# Notebook: an antibody Fv on a bacterial GNAT-family acetyltransferase

The most distinctive feature of this site is a tyrosine ring in a loop of the target, a GNAT-family acetyltransferase domain from Bacteria. Around it lie a greasy helix face, a short strand and a few charged side chains. No one has measured binding here; structures and effects alike are the output of a predictive model.

Target: MITYRSEKEIDLEVFVDLYRRSTLGERRPVDDLSTMAAMLRHSDVLITAWDGDLLVGLARSLTDYAYVAYLADLAVDAAYQRRGIGRELVRLTRAALAPSCHPHPAGSPESQ

Starting Fv, VH then VL: VH: EVKLVESGGGLVQPGGSLKLSCATSGFTFSNDAMYWVRQNSEKRLEWVAFINHDGSEKFYADIVKGRFTISRDNAKNTLYLQMSRLKSEDTAMYYCTRGDRRKNFGPFGGGPMDDWGQGTLVTVSA VL: DIQMTQTTSSLSASLGDRVTISCRASQDIEEYLNWYQQKPDGTVKLLIFYTIILNSGVPSRFSGSGSGTDYSLTISNLEQEDIATYFCQQGYSKSLTFGGGTKLEIL

Structure prediction before any mutation:
């Protein structure tokens, strides 16, 4: 059973280990722990996917909470590919960021 | 630690007025949306009002529109609810709740009610 | 005016059990569904938001599921601290509404 969380902080070693187990491990500075820590610390929206206590995916985004958002990293454990985890992480990230892109239309319940 | 402390409740006659306050600490108040939620004696929860981070957007439950006004003072980290023309059905425990901007899962710019205060009791009785 | 219905108002279970609490919306709410726990002392905390996302500090024995109009909260391996009333709430419309609550007792 895959569970999803919205995290403010996770253990740096757990964060880095997921990158190493994903295809992003080759494109991110996983051996530069000060940079990896800065990446984690400056994440504005962090959605994580877990198999029990094992971190198996994450989506890390930057936003000004008003106008723009940028999905900086989408990491999924290579052994967990093709199980819909990446798609779910993107869906949850889009839902978390949707109001920051545009104010709601004014009006009645019918206009929703 | 996030802390929300409501005050200003009490016993009031029908037609009367009260102003509730919610003092906040432990988070950047000016970043977040806020809500008032009430719980009646039958333990039913009812959303009352919403205010966004800078007070530029406010929404009310239909049953309180025109009678209640939500406001905030970001310099004092305080949320308010001005209630007027009170009715017996307004009798409830009133909770101040926080909408953390990082959990903004709502199409109208608000999210779940992440933190709740202990509540303040409003009793409207003849 | 979206009605949220929790048809089970009270249920009893034993420690270690798995329970499922149901919540039905009167229309499609596009997974904008949150779950709250109210302890007997009156304190309320957010458990799950957007149907499946566990709030920080919430044990993994809590899980949410559902889509459209039908949603569920599942508590596995019940513990004594899970004695509470559980409320669903839709955040889809500007007129937010809660379900009537499901009181969980442990025998």

Numbering is sequential along each chain, not an antibody scheme. H: and L: mark binder residues; names without a prefix belong to the target.

The tyrosine is Y65, and H:R101 packs against it. H:R102 touches it too, but sits near K8, a like charge. H:F105 rests on the helix at L92, A95 and A96, while CDR-L2 covers L92 and the strand residues Y4, R5 and S6.

## The edge of CDR-L2

The first variant is L:S56N. L:S56, in CDR-L2, makes only slight contact with S6. Honestly, the L:S56N mutant looks like a wash in the prediction, and the starting design stays the reference. L:N56 grazes E7 instead, and the backbone of neighbouring L:N55 gains an H-bond to R5. Swapping one small polar side chain for another at the rim probably changes little.

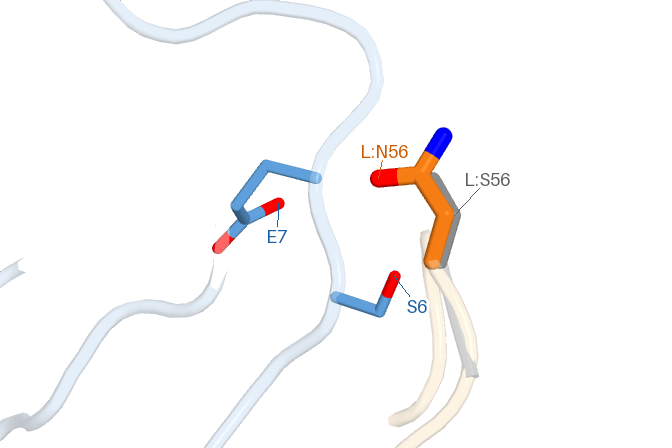
Close-up of L:S56N near S6 and E7, with the old side chain gray, the new one orange and the target's residues blue. The close-ups each come from a single predicted structure, whose polar contacts are dashed; the text goes by what most predictions agree on, which may be fewer bonds.

## The CDR-H3 loop

Four changes arrive together: H:R102H, H:F105W, H:F108Y and H:G110Q. H:R102 packs on K8 and Y65, H:F105 on the helix; H:F108 only grazes H104, and H:G110 has no steady contact. The variant's predicted binding to the target outperforms the reference, so all four changes are carried forward. The pose shifts: H:W105 now reaches I47 as well as A95 and A96, H:H102 packs on K8, and H:D100 forms a salt bridge with K8. Less positive charge beside K8 may help, but the four changes cannot be separated.

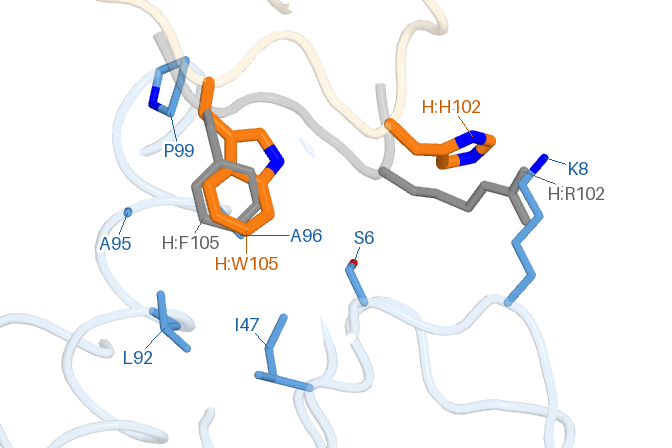
Close-up of H:F105W and H:R102H, with S6, K8, I47, L92, A95, A96 and P99 drawn.

Next comes H:N104P. In the reference, H:N104 just brushes P99. Once H:N104P is in place, binding is expected to increase greatly relative to the reference, and the change is kept. H:P104 packs on V45 and A96, H:R101 returns to Y65, and the side chain of H:H102 H-bonds to the backbone of D44. The salt bridge from H:D100 to K8 is lost. A likely reason is that nonpolar proline suits V45 and A96 better than polar asparagine does.

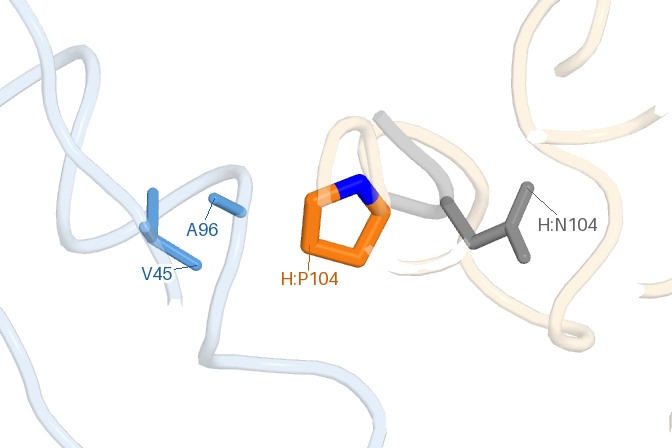
Close-up of H:N104P beside V45 and A96, with the old binder laid onto the new pose.

The following variant is H:W105H. H:W105 packs on S6, V45, I47, L92, A95 and A96, and its side chain H-bonds to the backbone of L92. Following H:W105H, the modelled complex is far less stable, and the reference stands. H:H105 packs on P99 alone, and H:P104 trades V45 for A95. Histidine is smaller and more polar than tryptophan, which probably leaves this greasy surface poorly covered.

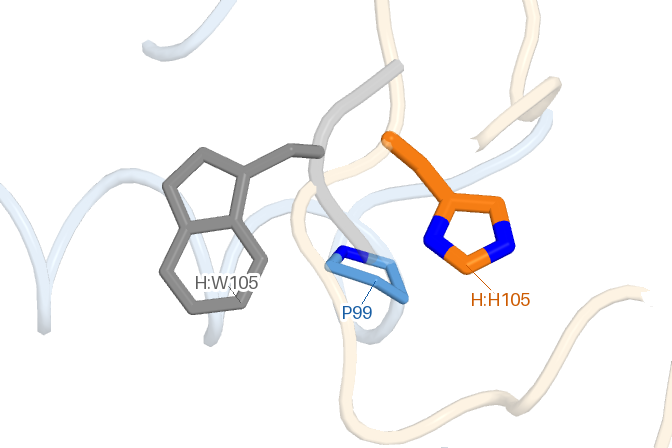
Close-up of H:W105H near P99, with the old binder laid onto the new pose.

Another set changes four neighbours: H:H102D, H:P104D, H:W105G and H:G106N. H:H102 packs on K8 and H-bonds to Y65 and the backbone of D44; H:P104 covers V45 and A96; H:W105 holds the broad surface just described; H:G106 grazes P99. Honestly, this mutant looks like a large step backward in the prediction, and it is set aside. The model gives no trustworthy placement, so new contacts can't be read. Losing the tryptophan's bulk and putting an acid where proline met nonpolar residues plausibly both hurt, though the set doesn't show which matters more.

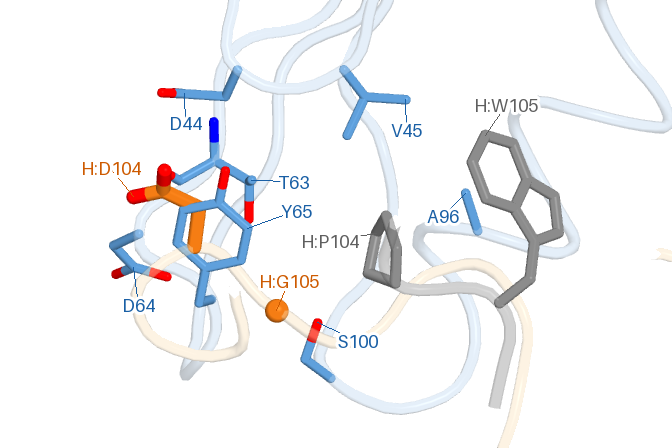
Close-up of H:W105G and H:P104D around D44, V45, T63, D64, Y65, A96 and S100, with the variant laid onto the earlier design's pose.

## The light-chain framework

L:F49L alters a framework residue beside CDR-L2. L:F49 packs on S6. The L:F49L variant's predicted binding outperforms the reference, and L:L49 is carried forward. L:L49 itself only skims S6, but H:R101 gains a salt bridge with D44 and a backbone H-bond to Y65, and L:L54 adds a backbone H-bond with S6. L:Y50 loses its H-bond to R91. The smaller leucine may let the chains settle differently, but the contacts don't prove it.

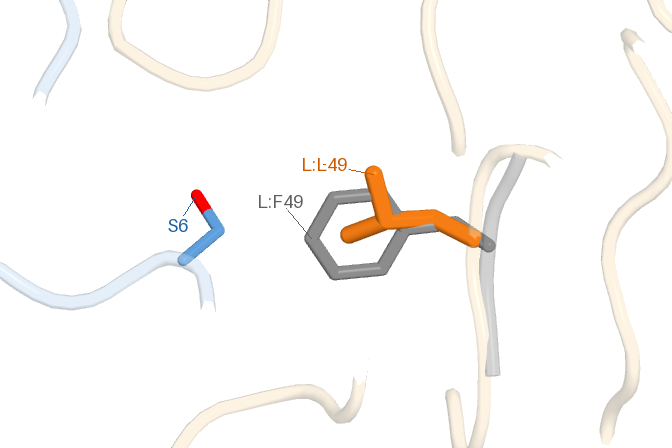
Close-up of L:F49L beside S6.

## Where both chains meet the helix and loops

This variant combines H:R101L, H:P104V, H:G106A and L:I53R. H:R101 holds D44 and Y65, H:P104 covers V45 and A96, H:G106 has no steady contact, and L:I53 packs on R5, S6 and L92. With these changes, binding is expected to fall far below the reference, which is retained. The model settles on no reliable pose. Two features are plausible costs: a lost positive charge near D44, and a new one near R5. Neither is isolated.

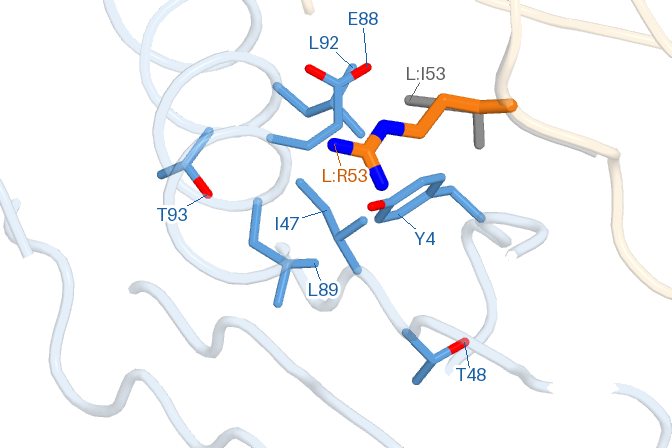
Close-up of L:I53R near Y4, I47, T48, E88, L89, L92 and T93, with the variant laid onto the earlier design's pose.

L:Y50I is a single change in CDR-L2, where L:Y50 packs on L92 and A95. Following L:Y50I, the complex is predicted to be much less stable, so L:Y50 remains. No dependable pose emerges to show new contacts. Isoleucine is smaller and has no ring, so it may not fill the tyrosine's place.

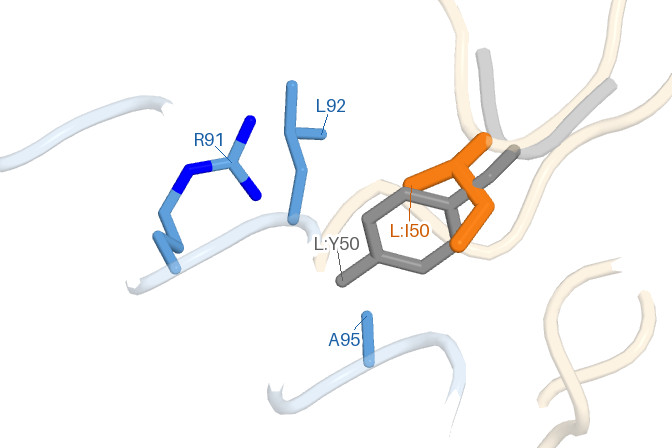
Close-up of L:Y50I near R91, L92 and A95.

H:R101V tests the arginine alone. H:R101 makes a salt bridge with D44, packs on Y65 and H-bonds to it through its backbone. Honestly, the H:R101V mutant looks like a step backward in the model, and H:R101 stays. H:V101 keeps both Y65 contacts, and H:H102 gains an H-bond to Y65, but the salt bridge is gone. The missing charge opposite D44 is the likely cost.

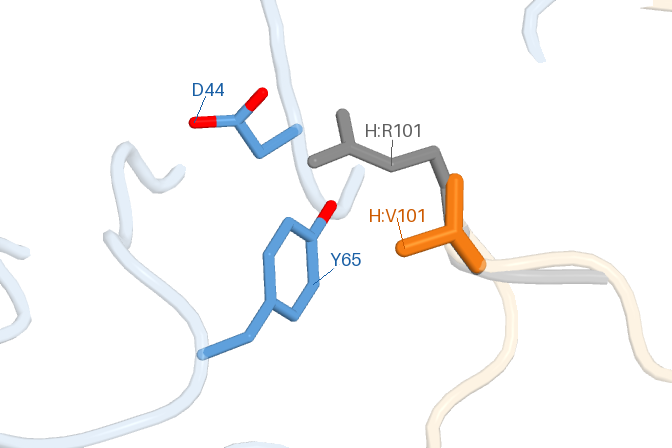
Close-up of H:R101V near D44 and Y65.

Here H:R101G, H:P104S, L:Y50W and L:I52Y come together. H:R101 engages D44 and Y65, H:P104 covers V45 and A96, L:Y50 packs on L92 and A95, and L:I52 on E88 and L92. The variant's predicted binding badly underperforms the reference, which is unchanged. Its placement is too uncertain for contacts to be assigned. Removing the arginine's charge is one plausible cost among several.

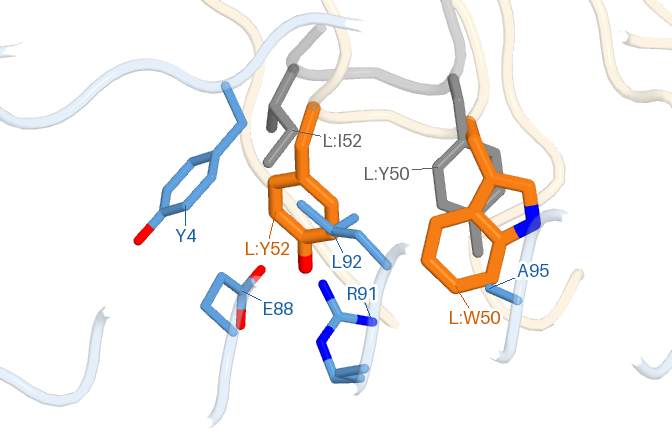
Close-up of L:I52Y and L:Y50W near Y4, E88, R91, L92 and A95.

A light-chain set follows: L:Y32D, L:L49F, L:Y50F and L:I53L. The side chain of L:Y32, in CDR-L1, H-bonds to the backbone of A95; L:L49 skims S6; L:Y50 packs on L92 and A95; L:I53 lies on R5, S6 and L92. Binding is expected to decrease sharply relative to the reference, and none of the changes is kept. Again no firm pose is found. L:Y32D swaps a ring for a smaller, charged side chain, a plausible cost, but the set can't assign blame.

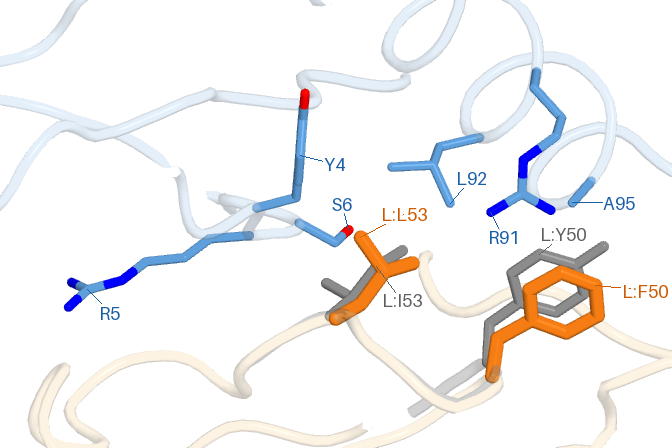
Close-up of L:I53L and L:Y50F near Y4, R5, S6, R91, L92 and A95.

H:R101N replaces the same arginine with a neutral polar residue; the old contacts are the salt bridge to D44 and the packing and backbone H-bond at Y65. Following H:R101N, the complex is predicted to be less stable, and the reference holds. H:N101 still packs on Y65 but loses the other two contacts. Polarity without positive charge seems not to be enough beside D44.

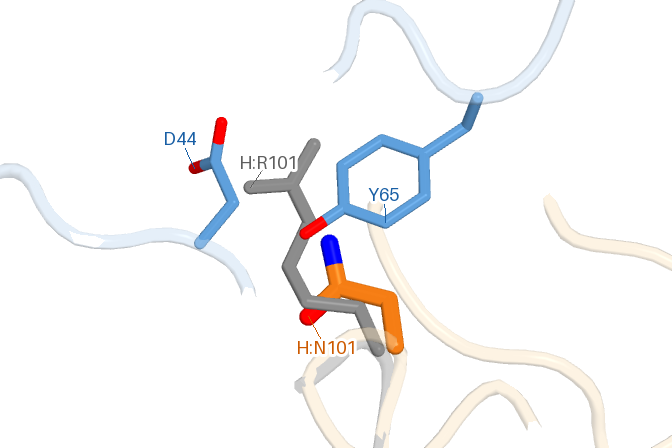
Close-up of H:R101N near D44 and Y65.

L:Y50V returns to the tyrosine that packs on L92 and A95. Honestly, the L:Y50V mutant looks like a large step backward in the prediction, and L:Y50 is retained. The model offers no clear pose. Valine, small and ringless, probably covers too little of the helix.

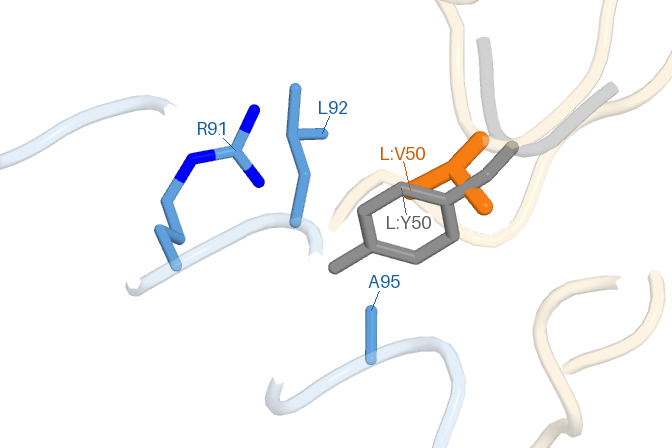
Close-up of L:Y50V near R91, L92 and A95.

L:Y50W puts a larger ring at that position, against the same L92 and A95. Its predicted binding falls far short of the reference, which stands. The pose is again unresolved. Tryptophan keeps an aromatic ring, so a ring alone seems insufficient; its extra bulk may not fit.

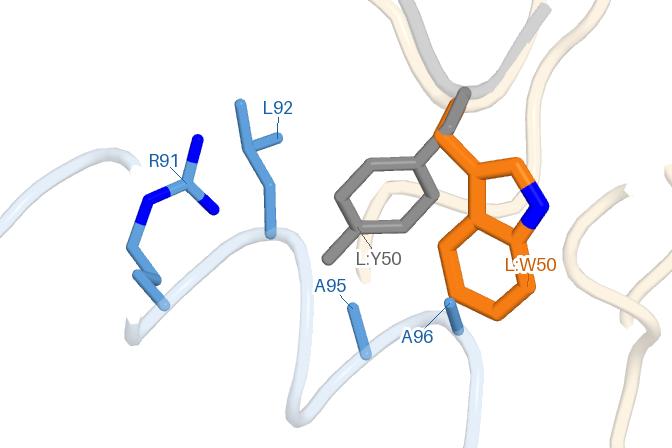
Close-up of L:Y50W near R91, L92, A95 and A96.

H:R101K keeps a positive charge where the arginine bridges D44 and meets Y65. With this change, binding is expected to stay level with the reference, and H:R101 is left in place. H:K101 retains the packing and the backbone H-bond at Y65, though the salt bridge no longer appears. A positive charge in the neighbourhood of D44 may be enough.

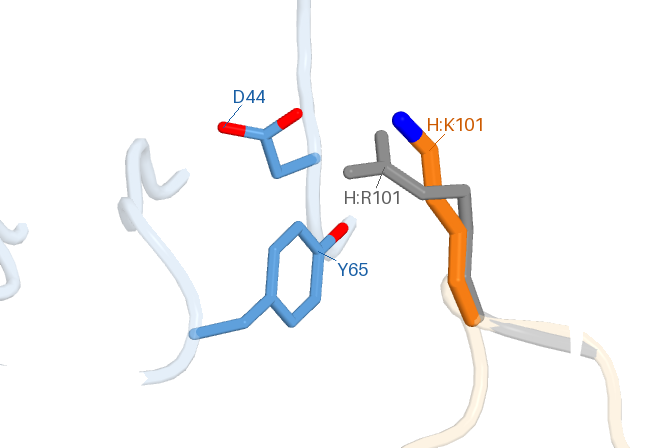
Close-up of H:R101K near D44 and Y65.

## The design that stands

The best design is the L:F49L variant, which also carries H:R102H, H:N104P, H:F105W, H:F108Y and H:G110Q. It is predicted to bind far better than the starting Fv.

Final Fv, VH then VL: VH: EVKLVESGGGLVQPGGSLKLSCATSGFTFSNDAMYWVRQNSEKRLEWVAFINHDGSEKFYADIVKGRFTISRDNAKNTLYLQMSRLKSEDTAMYYCTRGDRHKPWGPYGQGPMDDWGQGTLVTVSA VL: DIQMTQTTSSLSASLGDRVTISCRASQDIEEYLNWYQQKPDGTVKLLILYTIILNSGVPSRFSGSGSGTDYSLTISNLEQEDIATYFCQQGYSKSLTFGGGTKLEIL

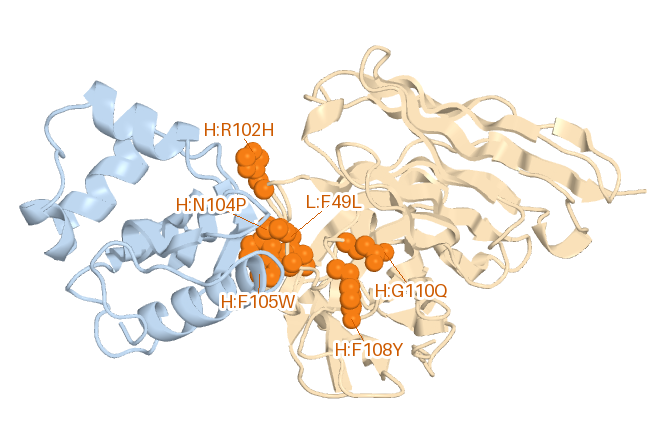
The whole final complex, target pale blue and binder pale orange, with the side chains that differ from the start as orange spheres.

## What this target wants from a binder

The predictions favor a large aromatic at H:105, where tryptophan spans S6, V45, I47, A95 and A96; histidine alone costs a great deal. Beside it, H:104 wants proline against V45 and A96. Asparagine is clearly poorer there, while aspartate, valine and serine appear only in losing sets, so their own effects stay open.

At H:101, keep a positive charge near D44 and contact with Y65. Arginine and lysine come out level; valine and asparagine are worse. At H:102, histidine serves K8 and D44, though its benefit over arginine was never isolated.

On the light chain, keep tyrosine at L:50 against L92 and A95: isoleucine, valine and tryptophan each fail badly alone. Leucine is favored over phenylalanine at L:49. L:Y32, L:I52 and L:I53 make useful-looking contacts, but their replacements were tried only in sets, so keeping them is the cautious choice. The rim at L:56 tolerates serine or asparagine. Above all, avoid shrinking the H:105 aromatic or stripping the charge from H:101.